This site asks a binder to cover a hydrophobic patch while accommodating the charged side chains around it. The target is a PIN domain-containing protein from Alphaproteobacteria, and its mostly helical surface here sets leucine, valine, alanine and phenylalanine beside several glutamates and an arginine.

Target sequence: MRVALDSNILAYLAGVSRSAEDDGKIAKVRELVSRLAESVSLIAPAQTLGELFVVLRRSGASAEEAREVLLEFAEAFGTSASEMRTALSAADLVVDHKLQFWDALIVTAAADAGCALLLSEDMQHGFVTRGLTIINPLADDTHPKLAALIEAS

The starting design is a helical minibinder of 84 residues: MRFEFFVEFFIARLRRFLRNAPERNPDERRARRAARRLLRRMRRILREFRRVGPRSERGRRYYLFLRRARREARREPRLRELLR

In silico complex, binder last:
Amino acid sequence: MRVALDSNILAYLAGVSRSAEDDGKIAKVRELVSRLAESVSLIAPAQTLGELFVVLRRSGASAEEAREVLLEFAEAFGTSASEMRTALSAADLVVDHKLQFWDALIVTAAADAGCALLLSEDMQHGFVTRGLTIINPLADDTHPKLAALIEAS
Amino acid sequence: MRFEFFVEFFIARLRRFLRNAPERNPDERRARRAARRLLRRMRRILREFRRVGPRSERGRRYYLFLRRARREARREPRLRELLR
């Protein structure tokens, strides 16, 4: 099984903190992702790595430091490329479901990579499209599909 | 902090491989031996990192150890697929 990670999840894994509340989220996300690594393949779509670069730069990292973080993520996680076809499929998804285009692009890339889940704090929790379920791993109640993966770990 | 996460993640991937990988032919046996060796190395590195702390002069060397371990794993075809 494959699980995709949105850019805000990657930011927590990298340790990006804007508040004391973020420190708790960083710890929770790191623990969860390490546990899932025992049972699933984890995918960082190329767009989410690009967004992580921007977040790191805003947080004060030099371009060199941000690049080194991206290399660590690229070595640790599987990735998925975005092609012309990916953008056209994302546009179809926007027409069908009124998603923001950049979110639809991540969703399309994750679905094309064969992911069953996309972990995201900001997208609609529980939304299902193209065989992909979007899950907020920081929600108060753990989604049943995520809970099943945690138990299999 | 980030270093600990990536080591724990690599340990988790190696454990998944060792749980699921068969040992029926020389290539599979070699891959499992490599995974066991890497697992022991990563556990030792994690213990040392936690004992010494992130502020030691050894801190920068820990990232080099992780990179070398990943490179060694990628040389093993069956482990390379795990790390994709």

All structures and all shifts in binding described here come from computation, not experiment. Each step edits the baseline, meaning the best binder so far, and is compared with it.

Step 1 is F5R+R15K+R16M, all in the binder's first helix. F5 rests against target L13, R30, V33 and F77, and R15 forms a salt bridge with target E38. R16 lies along target E38, S39 and V40, hydrogen bonding to the V40 backbone and to S41. Predicted affinity is far lower, and no reliable bound arrangement emerges. A charge in the largely nonpolar surroundings of position 5 is a plausible cause, but methionine also cannot reproduce the hydrogen bonds of R16.

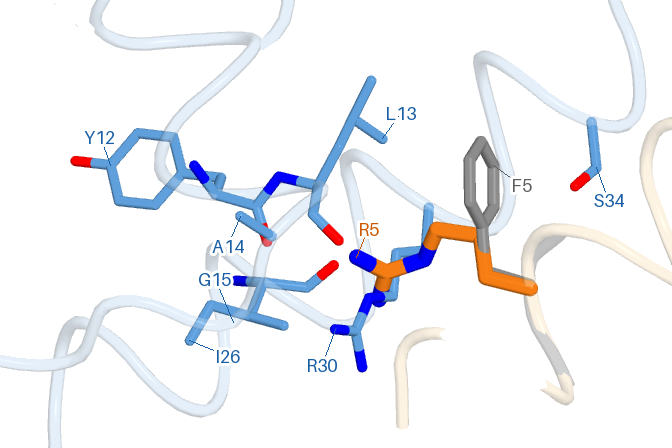
F5R overlaid on the baseline pose, with the old side chain gray, the new one orange and target residues, including L13, A14 and R30, blue. These views use one predicted model apiece and draw its polar contacts as dashes; the text counts only contacts that most of the models share.

Step 2 tries A12E+Y63F. Binder A12 sits against target A37 and E38, while Y63, in the binder's third helix, contacts target E72. The result is a large predicted loss, with no dependable placement on the target. A glutamate at position 12 may crowd a close contact and repel target E38, although the missing tyrosine hydroxyl could also matter.

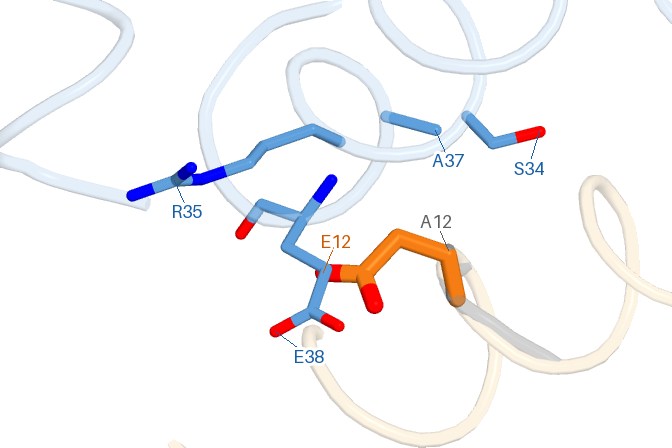
A12E overlaid on the baseline pose, near target S34, A37 and E38.

Step 3 makes F5L alone, replacing the ring that meets target L13, R30, V33 and F77. This is predicted to be very harmful, and the model cannot settle on a complex. Leucine is still hydrophobic, so the position probably depends on the reach and flat shape of phenylalanine as well as its nonpolar character.

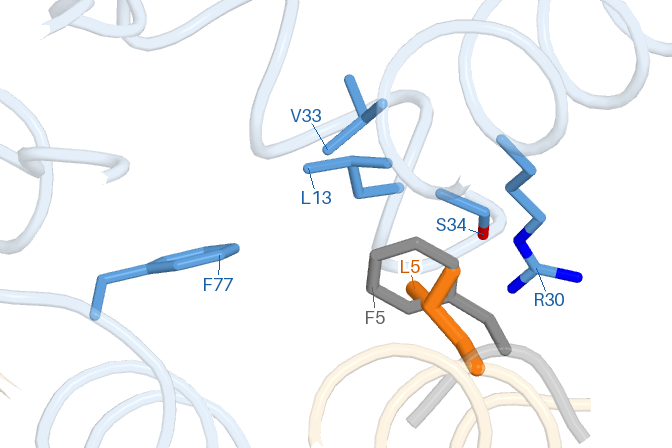
F5L among target L13, R30, V33 and F77.

In step 4, F5M puts a flexible side chain in place of the same ring. Predicted affinity is lower. M5 keeps target L13 and R30 and reaches F73, but gives up V33 and F77. Binder F9 also loses its contacts with target A37, L42 and A76. Methionine may adapt better than branched leucine, yet fail to seat the helix so that F9 fits.

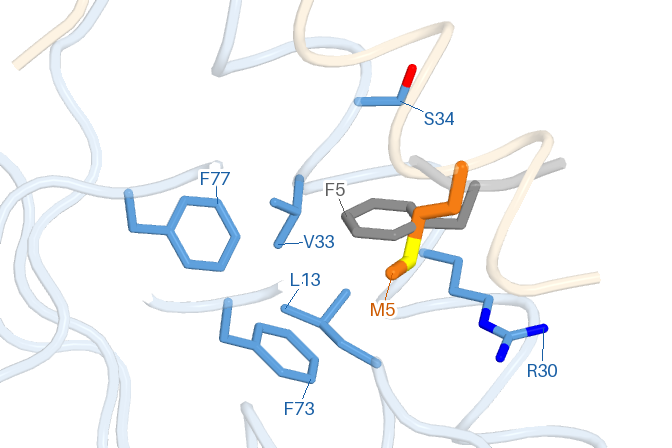
F5M with target L13, R30, V33, F73 and F77.

Step 5 combines R15H+R67G. Binder R15 pairs with target E38, and R67, in the third helix, only grazes target E68. The pair is predicted to be deleterious. H15 hardly reaches E38, G67 makes no lasting contact, and binder R70 loses its salt bridge to target E75. Weaker charge pairing is a likely reason, and glycine may also loosen the helix.

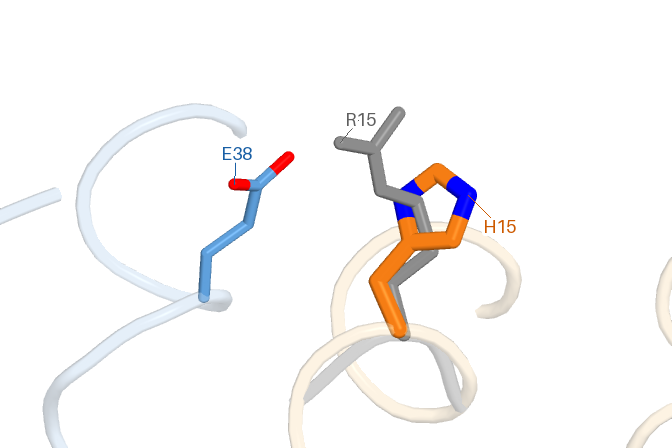
R15H beside target E38.

Step 6 is F5L+E8D, changing the ring on the hydrophobic patch and a binder glutamate that brushes target S34. Predicted affinity falls sharply, and the bound position is unresolved. F5L has a similar effect alone, so little can be learned about E8D.

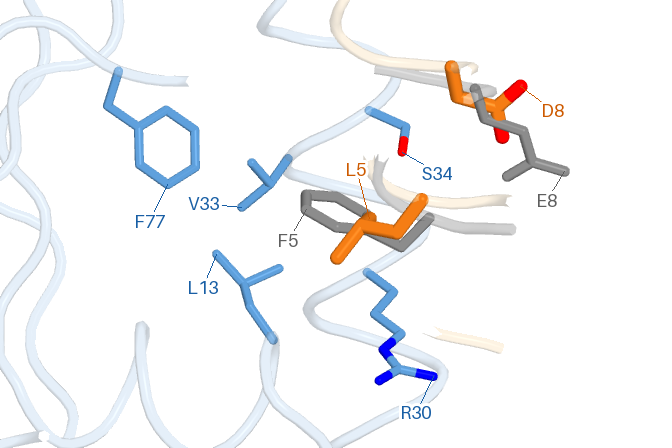
F5L+E8D near target L13, R30, V33, S34 and F77.

Step 7 makes R84W at the binder's C-terminus, where arginine lightly touches target F77 and G78. The edit is predicted to be neutral and is not kept. W84 does lie against F77, but a contact made by a presumably mobile chain end may be worth little.

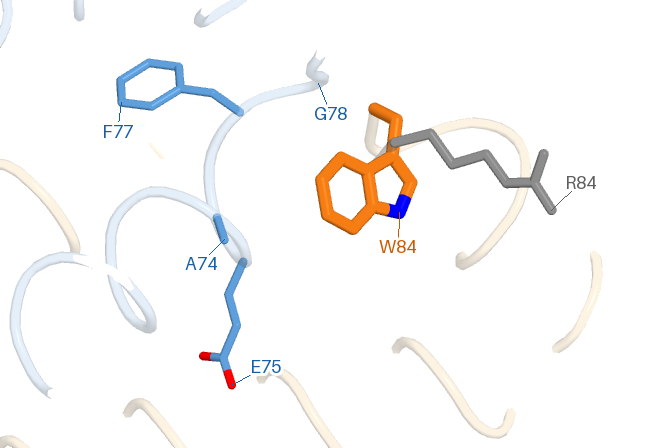
R84W near target A74, E75, F77 and G78.

Step 8 tries F5Y+A12M, adding a hydroxyl to the ring that contacts target L13, R30, V33 and F77, and enlarging the alanine against target A37 and E38. A large predicted loss follows, with no trustworthy model of the complex. The hydroxyl may be buried without a partner, or methionine may not fit at position 12. The step does not separate these possibilities.

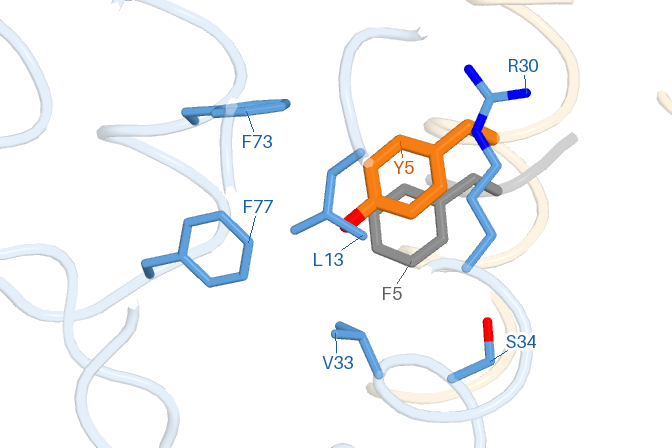
F5Y among target L13, R30, V33, F73 and F77.

Step 9 is F5L+F9W+R67M. Binder F9 shares the hydrophobic patch with F5, covering target V33, A37, L42, A76 and F77, while R67 skims target E68. The combination is predicted to be strongly deleterious and yields no clear docking arrangement. Tryptophan might be too bulky, but F5L is enough to account for the outcome.

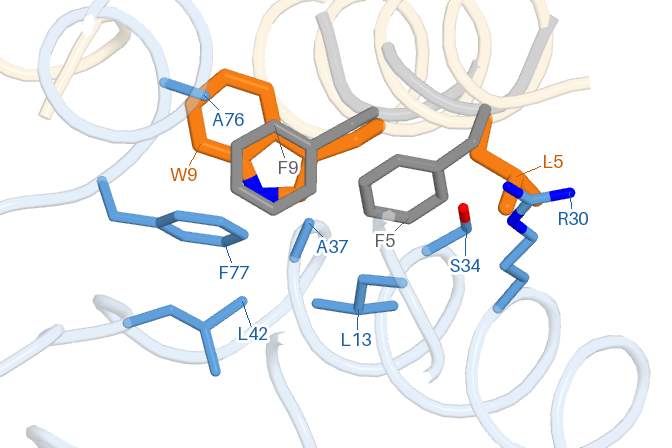
F5L+F9W overlaid on the baseline pose, with target L13, A37, L42, A76 and F77.

Step 10 makes M1S at the binder's N-terminus, where methionine has only a glancing contact with target R30. Predicted affinity is higher, and M1S enters the baseline. S1 touches R30 just as lightly, so the contacts do not explain the gain. Serine often caps the start of a helix, and it may do so here.

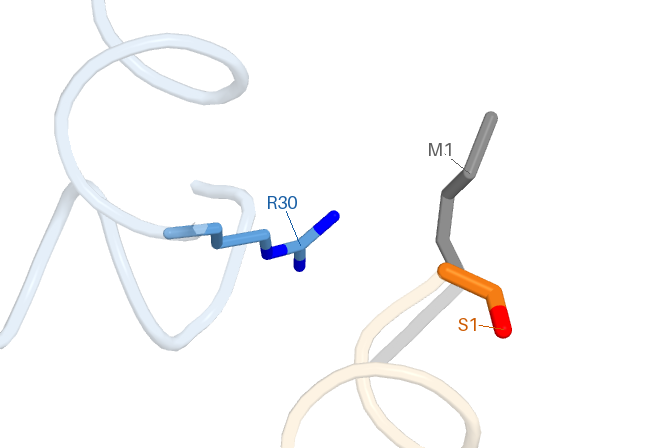
M1S beside target R30.

Step 11 combines F5T+F6E. Binder F5 contacts target L13, R30, V33 and F77, and its neighbour F6 lies on target E72, F73 and A76. Predicted affinity is much lower, and the binder finds no well-defined seat. Both edits remove aromatic surface, and E6 would probably bring a negative charge close to target E72.

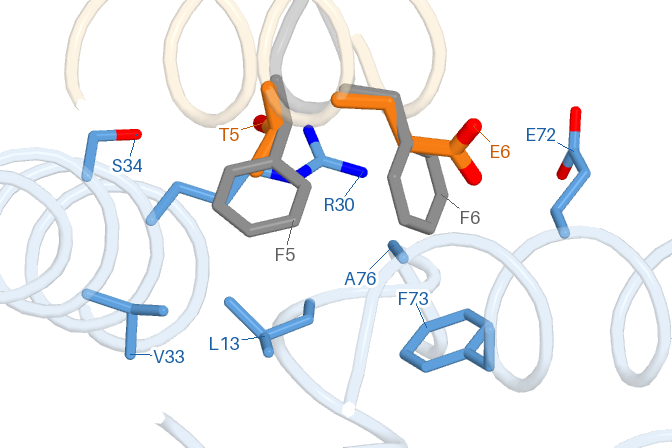
F5T+F6E overlaid on the baseline pose, near target L13, V33, E72, F73 and A76.

Step 12 is D27A, in the binder's second helix, at a position with no persistent target contact. It is predicted to be harmless, and the baseline stays as it is. A27 is equally uninvolved, consistent with a position away from the interface.

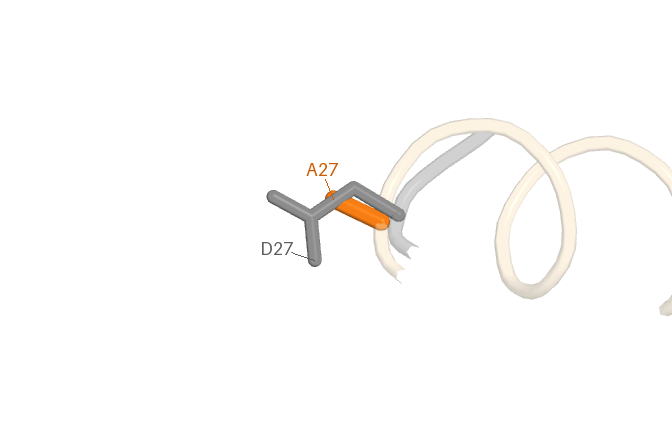
D27A, with no target residue close enough to be drawn.

Step 13 tries F6V+R15S+R67S. Binder F6 contacts target E72, F73 and A76, R15 pairs with target E38, and R67 now grazes target E75. The predicted loss is large, leaving no reliable complex to inspect. Short, beta-branched valine may cover the surface poorly and suit the helix less well. However, positions 15 and 67 also change in the predicted loss of step 5, so valine cannot take all the blame.

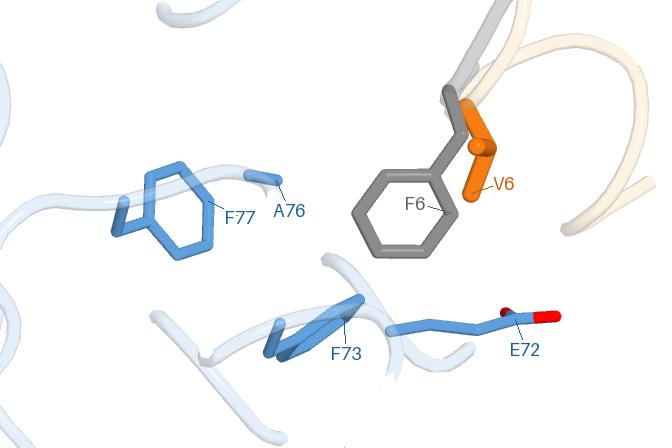
F6V facing target E72, F73, A76 and F77.

Step 14 returns to F5M, now alongside S1, with the original ring still against target L13, R30, V33 and F77. The edit is again predicted to be harmful. M5 trades V33 and F77 for target F73, and binder F9 leaves target A37, L42 and A76 for S34. Binder R2 gains a hydrogen bond to the target A14 backbone, and R67 a salt bridge to target E72, but these apparently cannot offset the disturbed hydrophobic packing.

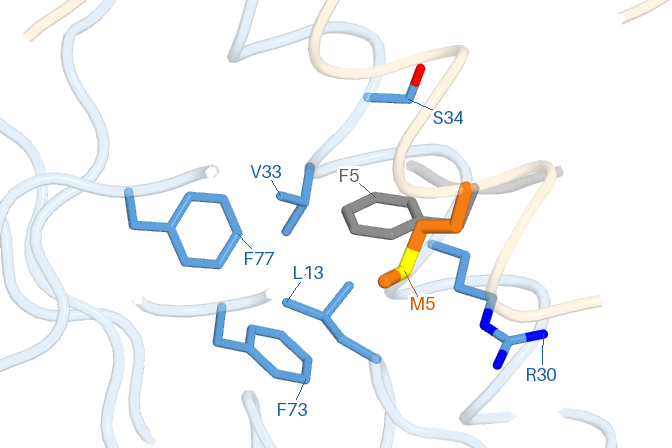
F5M near target L13, R30, V33, S34, F73 and F77.

Step 15 is F5L+R16Y. It changes the same ring, along with the arginine that runs past target E38 and S39 and hydrogen bonds to V40 and S41. Predicted affinity is far lower. L5 retains only target L13 and R30, and Y16 lies against E38 and S39 without the hydrogen bonds. Binder F9 loses target L42 and A76 while gaining S34, and binder R13 exchanges packing against target A37 for a hydrogen bond to its backbone. This supports the idea that leucine underfills its site, though R16Y may add to the cost.

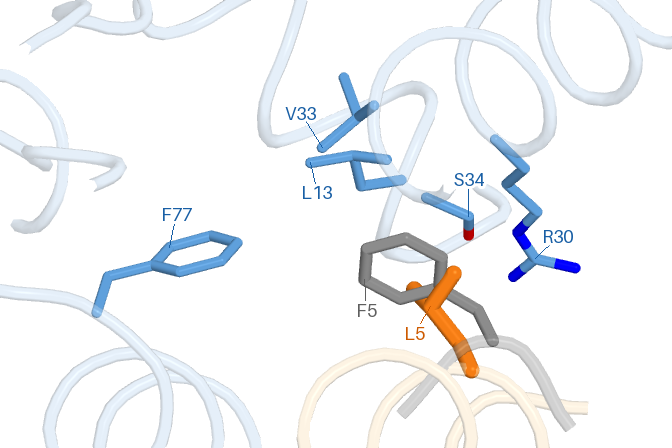
F5L with target L13, R30, V33, S34 and F77.

Step 16 makes R2K, where the binder's arginine contacts target A14 and V69 and pairs with E72. Predicted affinity is about unchanged, and the edit is not carried forward. K2 keeps the nonpolar contacts but loses the salt bridge. New bridges from binder R67 to target E72 and from binder R74 to target E75 may compensate.

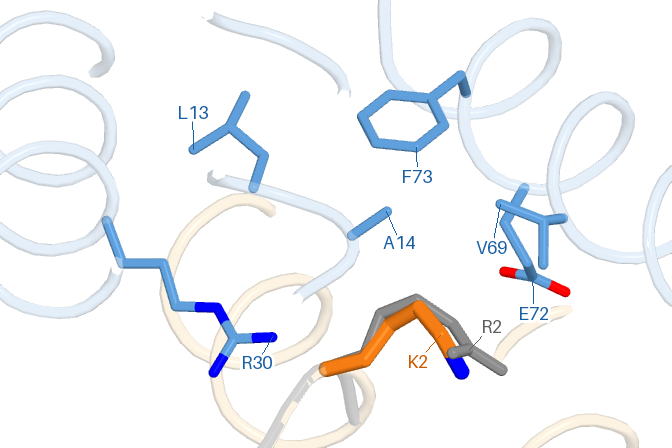
R2K near target A14, V69 and E72.

Step 17 combines R13Q+R84Q. Binder R13 rests on target A37 and hydrogen bonds to the V40 backbone, while R84 brushes target F77 and G78. The pair is predicted to be beneficial, and both edits join the baseline. Q13 hydrogen bonds to the target A76 backbone, and Q84 only skims target S41, I43 and G78. Binder F6, R67 and R70 gain packing against target F77, E75 and A76 respectively, although R70 loses its salt bridge to E75. The shorter, neutral Q13 may let the binder settle toward A76, but neither edit is tested alone.

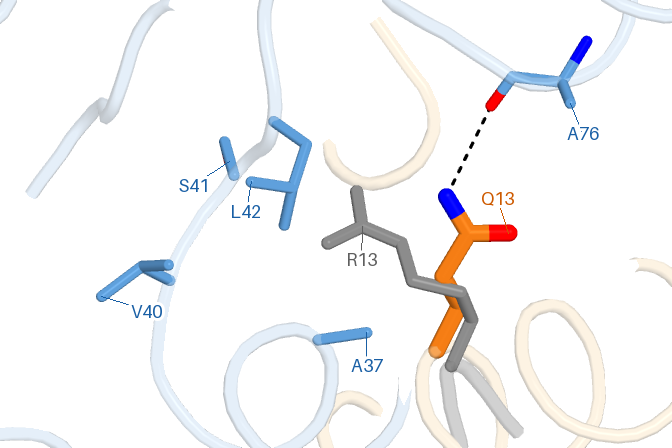
R13Q among target A37, V40, S41, L42 and A76.

Step 18 is F6L+R19K+L66Y. Binder F6 now covers target E72, F73, A76 and F77, R19 holds target E38 through a salt bridge and a backbone hydrogen bond, and L66 has no regular partner. The outcome is a predicted gain, and all three edits are kept. L6 retains only E72 and F73, K19 lets go of the target, and Y66 just reaches target E75. Elsewhere, binder Y63 gains hydrogen bonds to target E68 and E72, and binder R74 swaps a hydrogen bond to the E75 backbone for a salt bridge. The benefit may therefore be indirect, through a better fit of the third helix, and cannot be assigned to one edit.

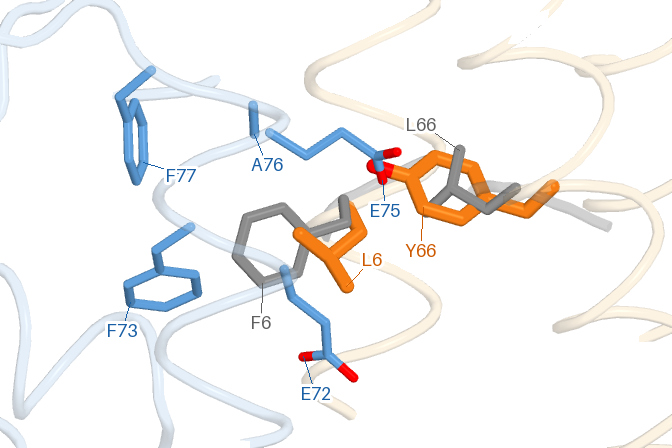
F6L+L66Y with target E72, F73, E75, A76 and F77.

Step 19 tries N20E+N25T, at binder positions in the first helix and the following loop that make no sustained target contact. The edits are predicted to be neutral and are not adopted. E20 grazes target S39, T25 stays clear, and binder K19 gains a hydrogen bond to the target E38 backbone. These changes are probably too peripheral to matter much.

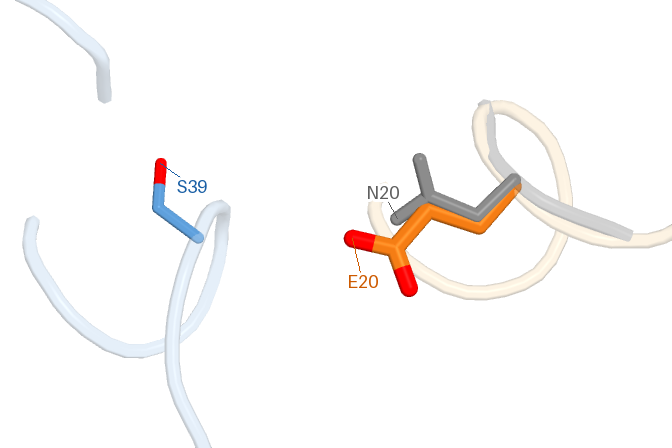
N20E beside target S39.

The best design is the baseline from step 18, carrying M1S+F6L+R13Q+R19K+L66Y+R84Q. Its predicted affinity is far higher than that of the start, and its interface is modelled with confidence.

Final sequence: SRFEFLVEFFIAQLRRFLKNAPERNPDERRARRAARRLLRRMRRILREFRRVGPRSERGRRYYLFYRRARREARREPRLRELLQ

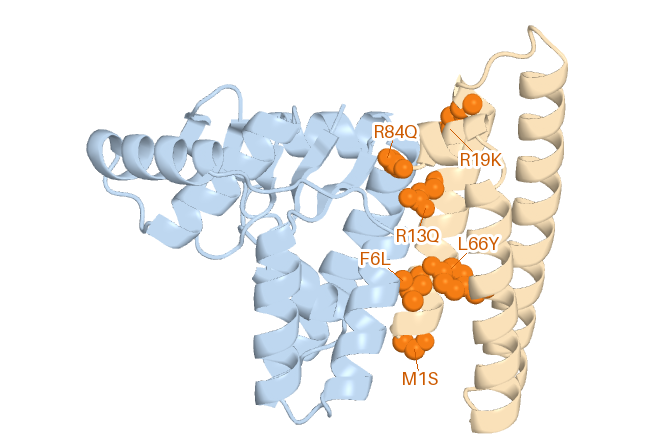
The final complex, with the target pale blue, the binder pale orange and side chains that differ from the start shown as orange spheres.

The predictions favor a helix that lays binder F5 and F9 across the target's hydrophobic patch, with F5 against L13, R30, V33 and F77, and F9 against V33, A37, L42, A76 and F77. Phenylalanine at position 5 is the clearest requirement: even methionine and leucine are predicted to be harmful, and every combination that replaces it fares badly. The case for F9 rests mainly on its contacts. Binder position 6 accepts phenylalanine or leucine, while valine and glutamate appear only in losing combinations. Position 12 is probably best kept small, though it is never edited alone.

Around this core, the predictions favor positive charges and hydrogen bond donors facing the target's glutamates and backbone. Binder R2 pairs with target E72, though lysine is tolerated there, R15 pairs with target E38, and R67 and R74 pair with target E75, against which R70 also rests. Binder R16 hydrogen bonds to target A37, V40 and S41, Q13 to target A76, and Y63 to target E68 and E72. Not every arginine is needed, since those at binder positions 13, 19 and 84 are replaced in predicted gains. The changes to avoid are replacing F5, placing acidic side chains against target E38 or E72, and removing binder R15 and R67 together.